An aspartate on a target helix is the most distinctive residue of this site, with the starting nanobody's framework, CDR2 and CDR3 all converging on it. The target is a bacterial DUF5615 domain-containing protein, or possibly one domain of it. Every structure and binding outcome described here is predicted by computation rather than measured.

Target: MNFLADENIDRQIVETLRDQGNNVIYIPEINPGINDEKVLEIAKENKAILITSDKDFGELVFRRKLISTGVILIRLHGYSTKRKQIIISDFLSNHSSEIENSFSVITKDNIRIRYRID

Starting nanobody: QVQLQESGGGLVQPGGSLRLSCAASGTTISLYDLGWYRQAPGKERELVASIRKDGSIKYAESVEGRFTISRDNVKNTLYLQMNSLKPEDTAMYYCRDYSGFSWGQGTQVTVSS

Co-folded model of the target and the binder:
């Protein structure tokens, strides 16, 4: 799968995705400080699912259909990097067929997936 | 930019060994974080081993102790030495830039009696 990870995503999560054979665009590796409009343009060009920890950005992108692929919002503040890696890896193993065209929210308490009705 | 070409695959019996090569052209191999991946029939691609620019190395749990990644900066080549091969190691093997977006043709490894 193709992902775009925002600058607020731990590098170790990006590495976990890459180790699983996914293609990941990691914004700090391209151009630190690019604006959200450019981030979305890159995601569209590469048919990438957006991964972010910014609730307002993630919700805006999905609600306004700014990309067609999907959004994964990670809200795991306070967990260790290893704990986050385990949770994200388990999520992708169990839900990979459900994240296209969807808004997925991963919190300490639960996982919520909201499908977009076209 | 950098071109990577896999070679060295083949048919081998269980317990055998193979050495895969990944020849680089267009740039110096030491400038890249590189990895070997594999894809078994009906399975997803997975990382087998990686070597970073600074020399740090990582292995998948399933191959640790049996496989060895290395690079030769003079020959500009990445290697995967595969020992104690098992039928489960049967896959198409790929080398590439760890942050890359494209895959080569790969080299087939088949472990069968």
């Amino acid at each position: 799968m193709n992902f775009l990870a925002d600058e607020n995503i731990d590098r170790q999560i990006v590495e976990t995705l890459r180790d699983q054979g996914n293609n990941v665009i990691y914004i700090p590796e391209i151009n630190p400080g690019i604006n959200d409009e450019k981030v979305l343009e890159i995601a569209k060009e590469n048919k990438a699912i957006l991964i972010t920890s910014d609730k307002d950005f993630g919700e805006l992108v999905f609600r306004r259909k700014l990309i067609s692929t999907g959004v994964i919002l990670i809200r795991l503040h306070g967990y260790s990097t290893k704990r986050k890696q385990i949770i994200i890896s388990d999520f992708l193993s169990n839900h990979s067929s459900e994240i296209e065209n969807s808004f997925s929210v991963i919190t300490k308490d639960n996982i919520r997936i909201r499908y977009r009705i076209d | 930019q950098v071109q990577l070409q896999e070679s060295g695959g083949g048919l081998v019996q269980p317990g055998g060994s193979l050495r895969l090569s990944c020849a680089a052209s267009g740039t110096t191999i030491s400038l890249y974080d590189l990895g070997w991946y594999r894809q078994a029939p009906g399975k997803e691609r997975e990382l087998v081993a990686s070597i970073r620019k600074d020399g740090s190395i990582k292995y998948a749990e399933s191959v640790e102790g049996r496989f060895t990644i290395s690079r030769d900066n003079v020959k500009n080549t990445l290697y995967l030495q595969m020992n104690s091969l098992k039928p489960e190691d049967t896959a198409m093997y790929y080398c590439r830039d760890y942050s890359g977006f494209s895959w080569g043709q790969g080299t087939q490894v088949t472990v069968s009696s």

Numbering runs sequentially along each chain, without an antibody scheme. The aspartate is target D19, flanked by helical E15 and R18, with strand residues N2, N23, V24 and I25 nearby. Each candidate mutates the nanobody and is compared with the parent, the best design so far.

## Candidate 1: R96→K

In CDR3, R96 hydrogen-bonds to target N23. With lysine, predicted affinity increases, and this becomes the parent. K96 keeps the bond and the charge, so the contacts do not explain the gain.

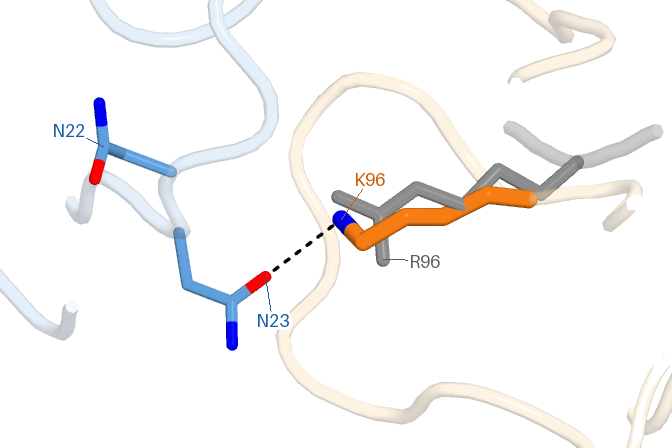
R96→K beside target N22 and N23, with the old side chain gray, the new one orange and target residues blue. In every panel, a dashed line is a polar contact in that particular model; the description keeps to bonds found in a majority of the models.

## Candidate 2: F101→I

F101, also in CDR3, rests against target N2, N23, V24, I25 and N46, while its backbone hydrogen-bonds to N23. The isoleucine candidate ranks far lower. It cannot be reliably placed on the target, suggesting that this parent depends on the ring's broad contact.

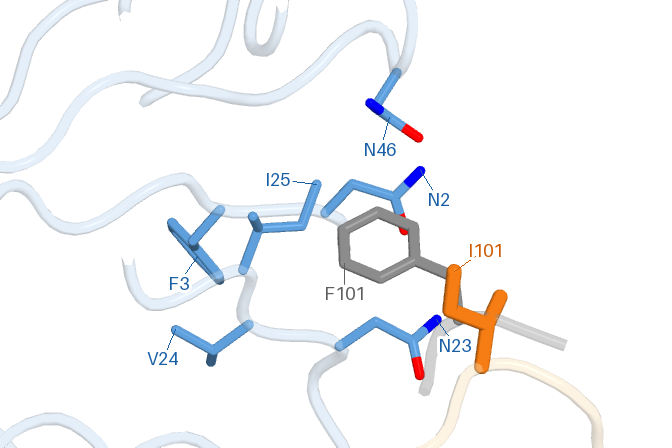
F101→I with target N2, F3, N23, V24, I25 and N46.

## Candidate 3: F101→M

Flexible methionine replaces the same ring over the target's strands. Predicted affinity decreases sharply. No dependable binding arrangement emerges, so hydrophobicity alone seems insufficient in this parent.

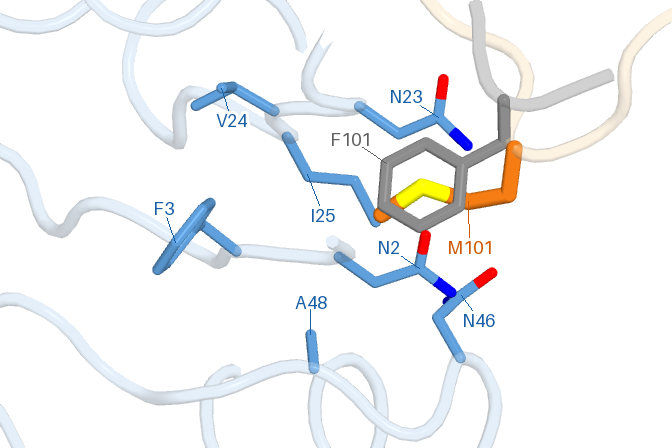
F101→M with target N2, N23, V24, I25 and N46.

## Candidate 4: S99→W

CDR3's S99 only grazes target R18, V24 and E29. Tryptophan here ranks much lower. The model cannot settle on a complex, perhaps because the large indole has no room.

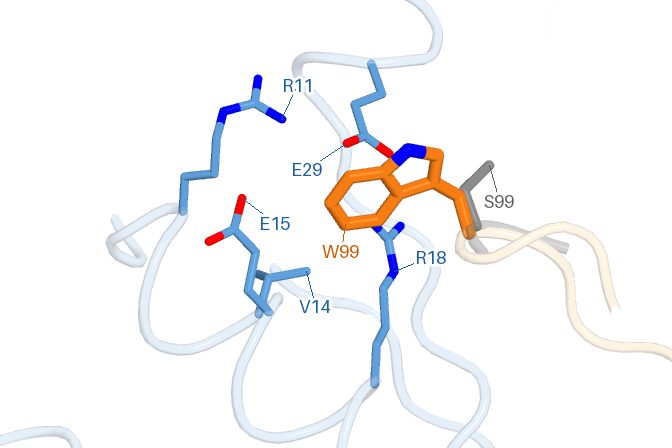
S99→W, laid onto the parent's pose, with target R11, V14, E15, R18 and E29.

## Candidate 5: S99→T

Threonine adds a methyl group to that lightly touching serine. The ranking is essentially unchanged, and the parent stays. T99 leans against target R18, a contact that apparently fits but adds little.

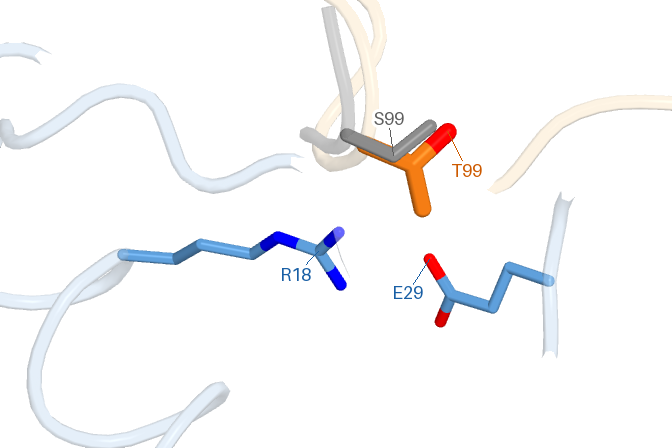
S99→T with target R18 and E29.

## Candidate 6: S99→P

Proline takes the serine's place near target R18, V24 and E29. A large decrease in predicted affinity follows. The binding geometry is uncertain; proline restricts the backbone and removes its amide hydrogen, which may distort CDR3.

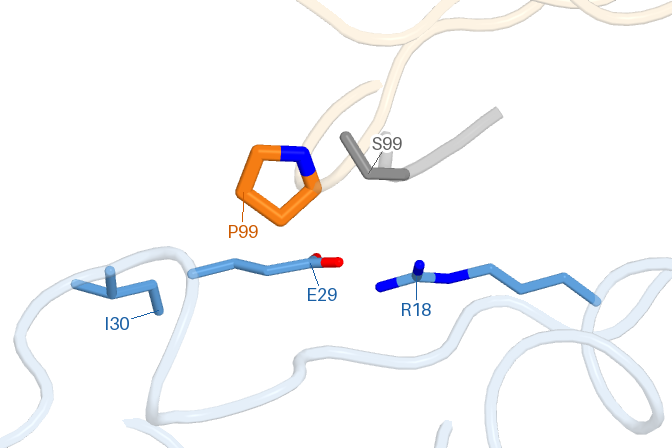
S99→P with target R18, E29 and I30.

## Candidate 7: F101→Q

Polar glutamine replaces the ring lying against target V24, I25 and the surrounding asparagines. This candidate ranks far below the parent and yields no trustworthy placement. An amide could hydrogen-bond to those asparagines, but it probably substitutes poorly for a flat nonpolar face.

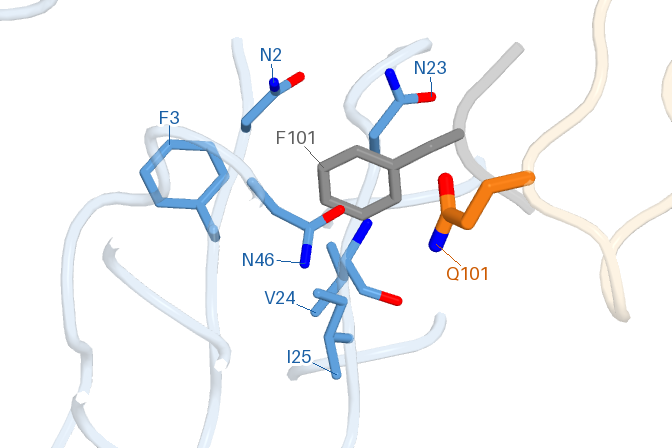
F101→Q, laid onto the parent's pose, with target N2, N23, V24, I25 and N46.

## Candidate 8: G100→H

G100 in CDR3 just brushes target N23. Histidine decreases predicted affinity. H100 skims N23 and I25, and the nanobody shifts. Its Y37 gains contact with target R18, and its F101 trades V24 for F3. However, its Y98 loses hydrogen bonds to D19 and the E15 backbone, and its D33 approaches the like-charged E29. The loop may need glycine's compactness or flexibility.

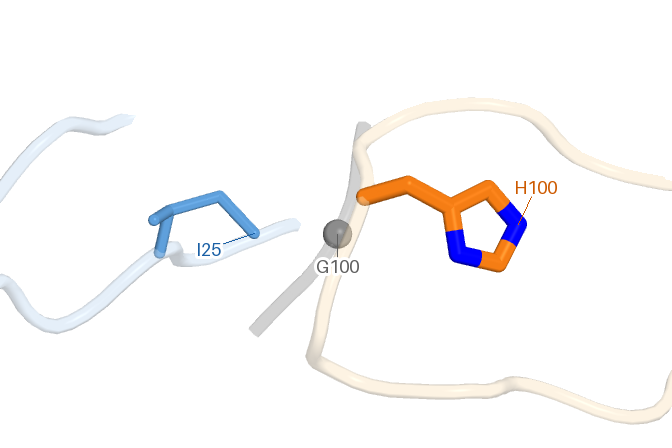
G100→H near target I25, with the parent laid onto the new pose.

## Candidate 9: Y98→R

CDR3's Y98 lies against target E15, R18 and D19, hydrogen-bonding to D19 and the E15 backbone. Arginine ranks higher and is carried forward. R98 forms a salt bridge with D19, and its backbone hydrogen-bonds to R18. A long, positive side chain plausibly suits this acidic helix face better than a neutral ring.

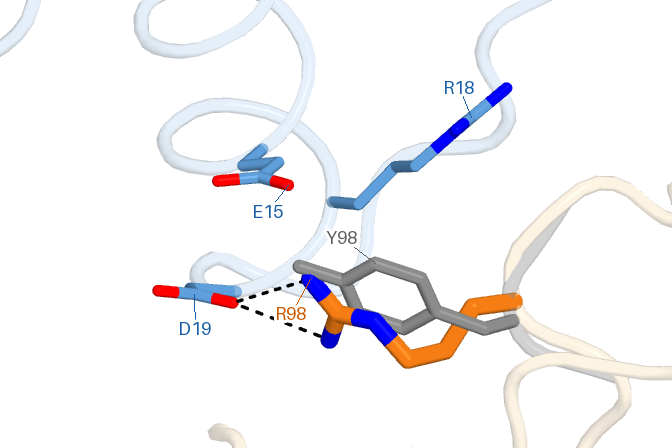
Y98→R with target E15, R18 and D19.

## Candidate 10: R98→H

Histidine replaces the arginine that pairs with target D19 and bonds to R18. Predicted affinity decreases steeply. No convincing complex forms in the model. Shorter than arginine or tyrosine and mostly uncharged, histidine may reproduce the interactions of neither.

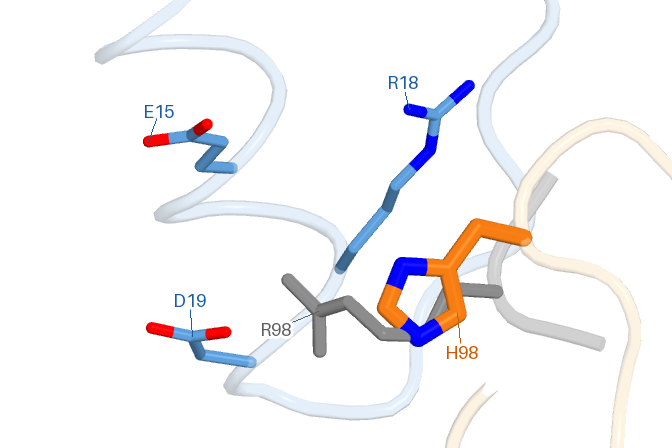
R98→H with target E15, R18 and D19.

## Candidate 11: F101→I

Isoleucine is tried in the parent carrying R98, where F101 still covers target N2, N23, V24, I25 and N46. Predicted affinity increases, giving a new parent. I101 retains the backbone bond to N23 and nestles against N23, I25 and N46, while R98 gains a hydrogen bond to the E15 backbone.

Only Y98→R separates this design from candidate 2, so the effect at 101 depends on position 98. Perhaps arginine anchors the loop well enough to make the ring dispensable, and the smaller side chain lets it settle.

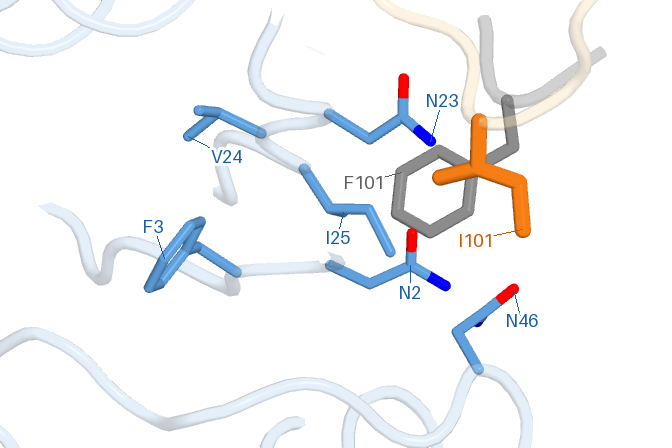
F101→I with target N2, F3, N23, V24, I25 and N46.

## Candidate 12: R52→F

In CDR2, R52 forms a salt bridge with target E15. The phenylalanine candidate ranks higher and takes over as parent. F52 hardly contacts E15, but R98 now bridges to it, even as D33 in CDR1 brings a like charge close. Removing a competing arginine may free E15 for R98, so the ring itself need not be responsible.

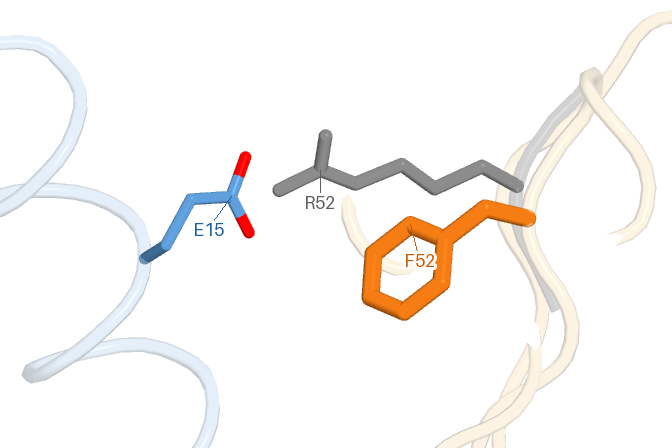
R52→F with target E15.

## Candidate 13: I101→R

I101 sits against target N23, I25 and N46. With arginine, predicted affinity decreases. R101 keeps the backbone bond to N23, contacts I25 and hydrogen-bonds to N46, but it no longer rests on N23, and framework W103 loses its hydrogen bond to that residue. The new bond apparently fails to repay these losses.

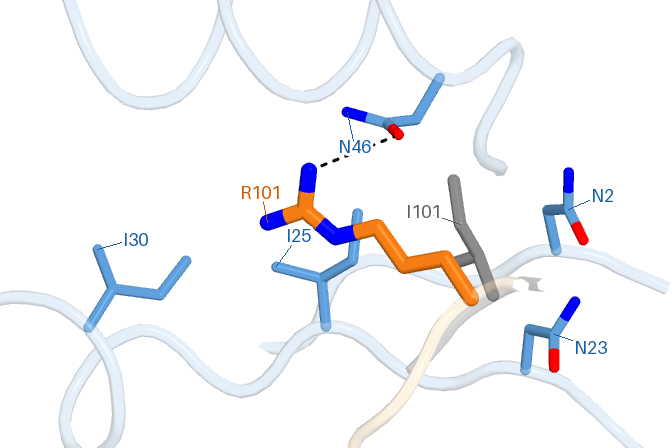
I101→R with target N2, N23, I25, I30 and N46.

## Candidate 14: R98→N

R98 now bridges target E15 and D19, bonds to the E15 backbone, and both bonds to and lies along R18. Asparagine ranks far lower, leaving the nanobody's position unresolved. As with histidine, a short, neutral side chain probably cannot span this network.

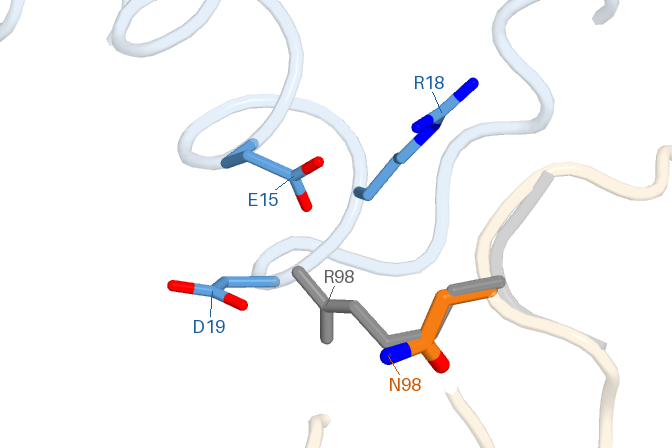
R98→N, laid onto the parent's pose, with target E15, R18 and D19.

## Candidate 15: I101→Y

Tyrosine puts a ring where isoleucine meets target N23, I25 and N46. The result ranks lower. Y101 keeps those contacts, extends to N2 and V24, and hydrogen-bonds to the F3 backbone. The added contacts do not explain the decrease, though phenylalanine also trails isoleucine once R98 is present.

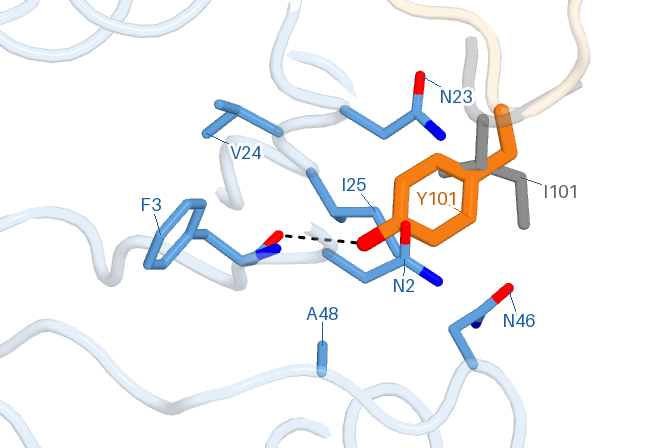
I101→Y with target N2, F3, N23, V24, I25 and N46.

## Candidate 16: S99→G

Glycine removes the side chain that skirts target R18, V24 and E29. Predicted affinity holds about steady, and the parent is retained. G99 remains in faint contact with the same residues. Framework L47 loses its backbone bond to target D19, and nanobody D33 nears the like-charged E29, with little net effect. The serine hydroxyl seems dispensable.

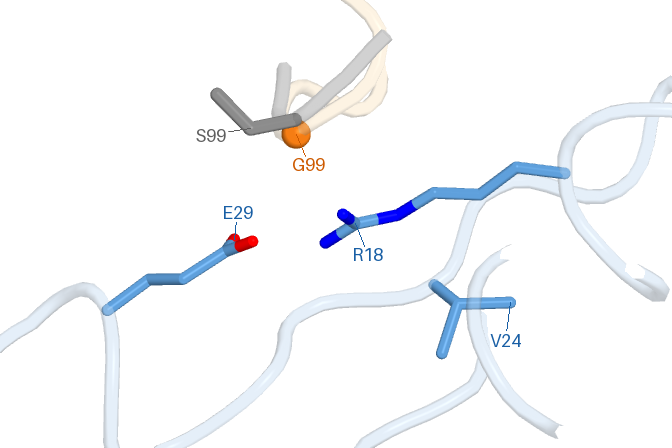
S99→G with target R18, V24 and E29.

## The overall best design

Candidate 12, carrying R52→F + R96→K + Y98→R + F101→I, ranks far higher than the start and has a confidently predicted interface.

Final nanobody: QVQLQESGGGLVQPGGSLRLSCAASGTTISLYDLGWYRQAPGKERELVASIFKDGSIKYAESVEGRFTISRDNVKNTLYLQMNSLKPEDTAMYYCKDRSGISWGQGTQVTVSS

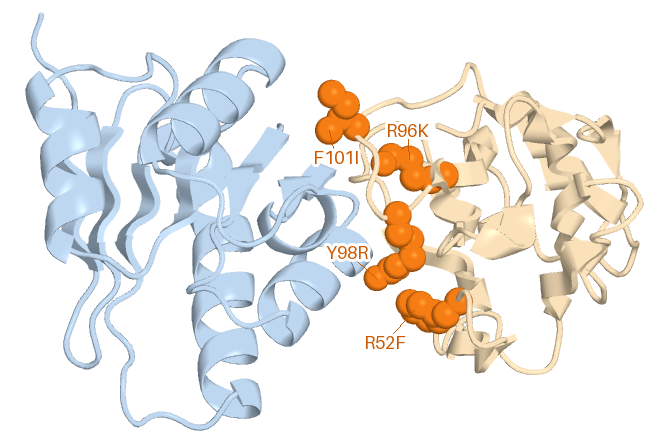
The final complex, with the target pale blue, the nanobody pale orange and the side chains that differ from the start as orange spheres.

## What this target wants

At the target's helix, the predictions favor a long, positive side chain at nanobody position 98, where arginine engages E15, R18 and D19. Alongside it, phenylalanine outranks a second arginine at 52. Nanobody K58 also pairs with target D19, L47 bonds to it backbone to backbone, and Y37 meets the R18 backbone and G21, although these positions are not varied.

At the target's strands, the predictions favor lysine at 96, which joins W103 and the backbone of 101 in bonding to N23. Position 101 does best with compact, hydrophobic isoleucine against I25 and N46, provided R98 is present. With Y98, only phenylalanine succeeds among the residues tried.

Position 99 tolerates serine, threonine or glycine, and 100 is better left as glycine than changed to histidine. The predictions argue against histidine or asparagine at 98, tryptophan or proline at 99, and arginine or tyrosine in place of I101.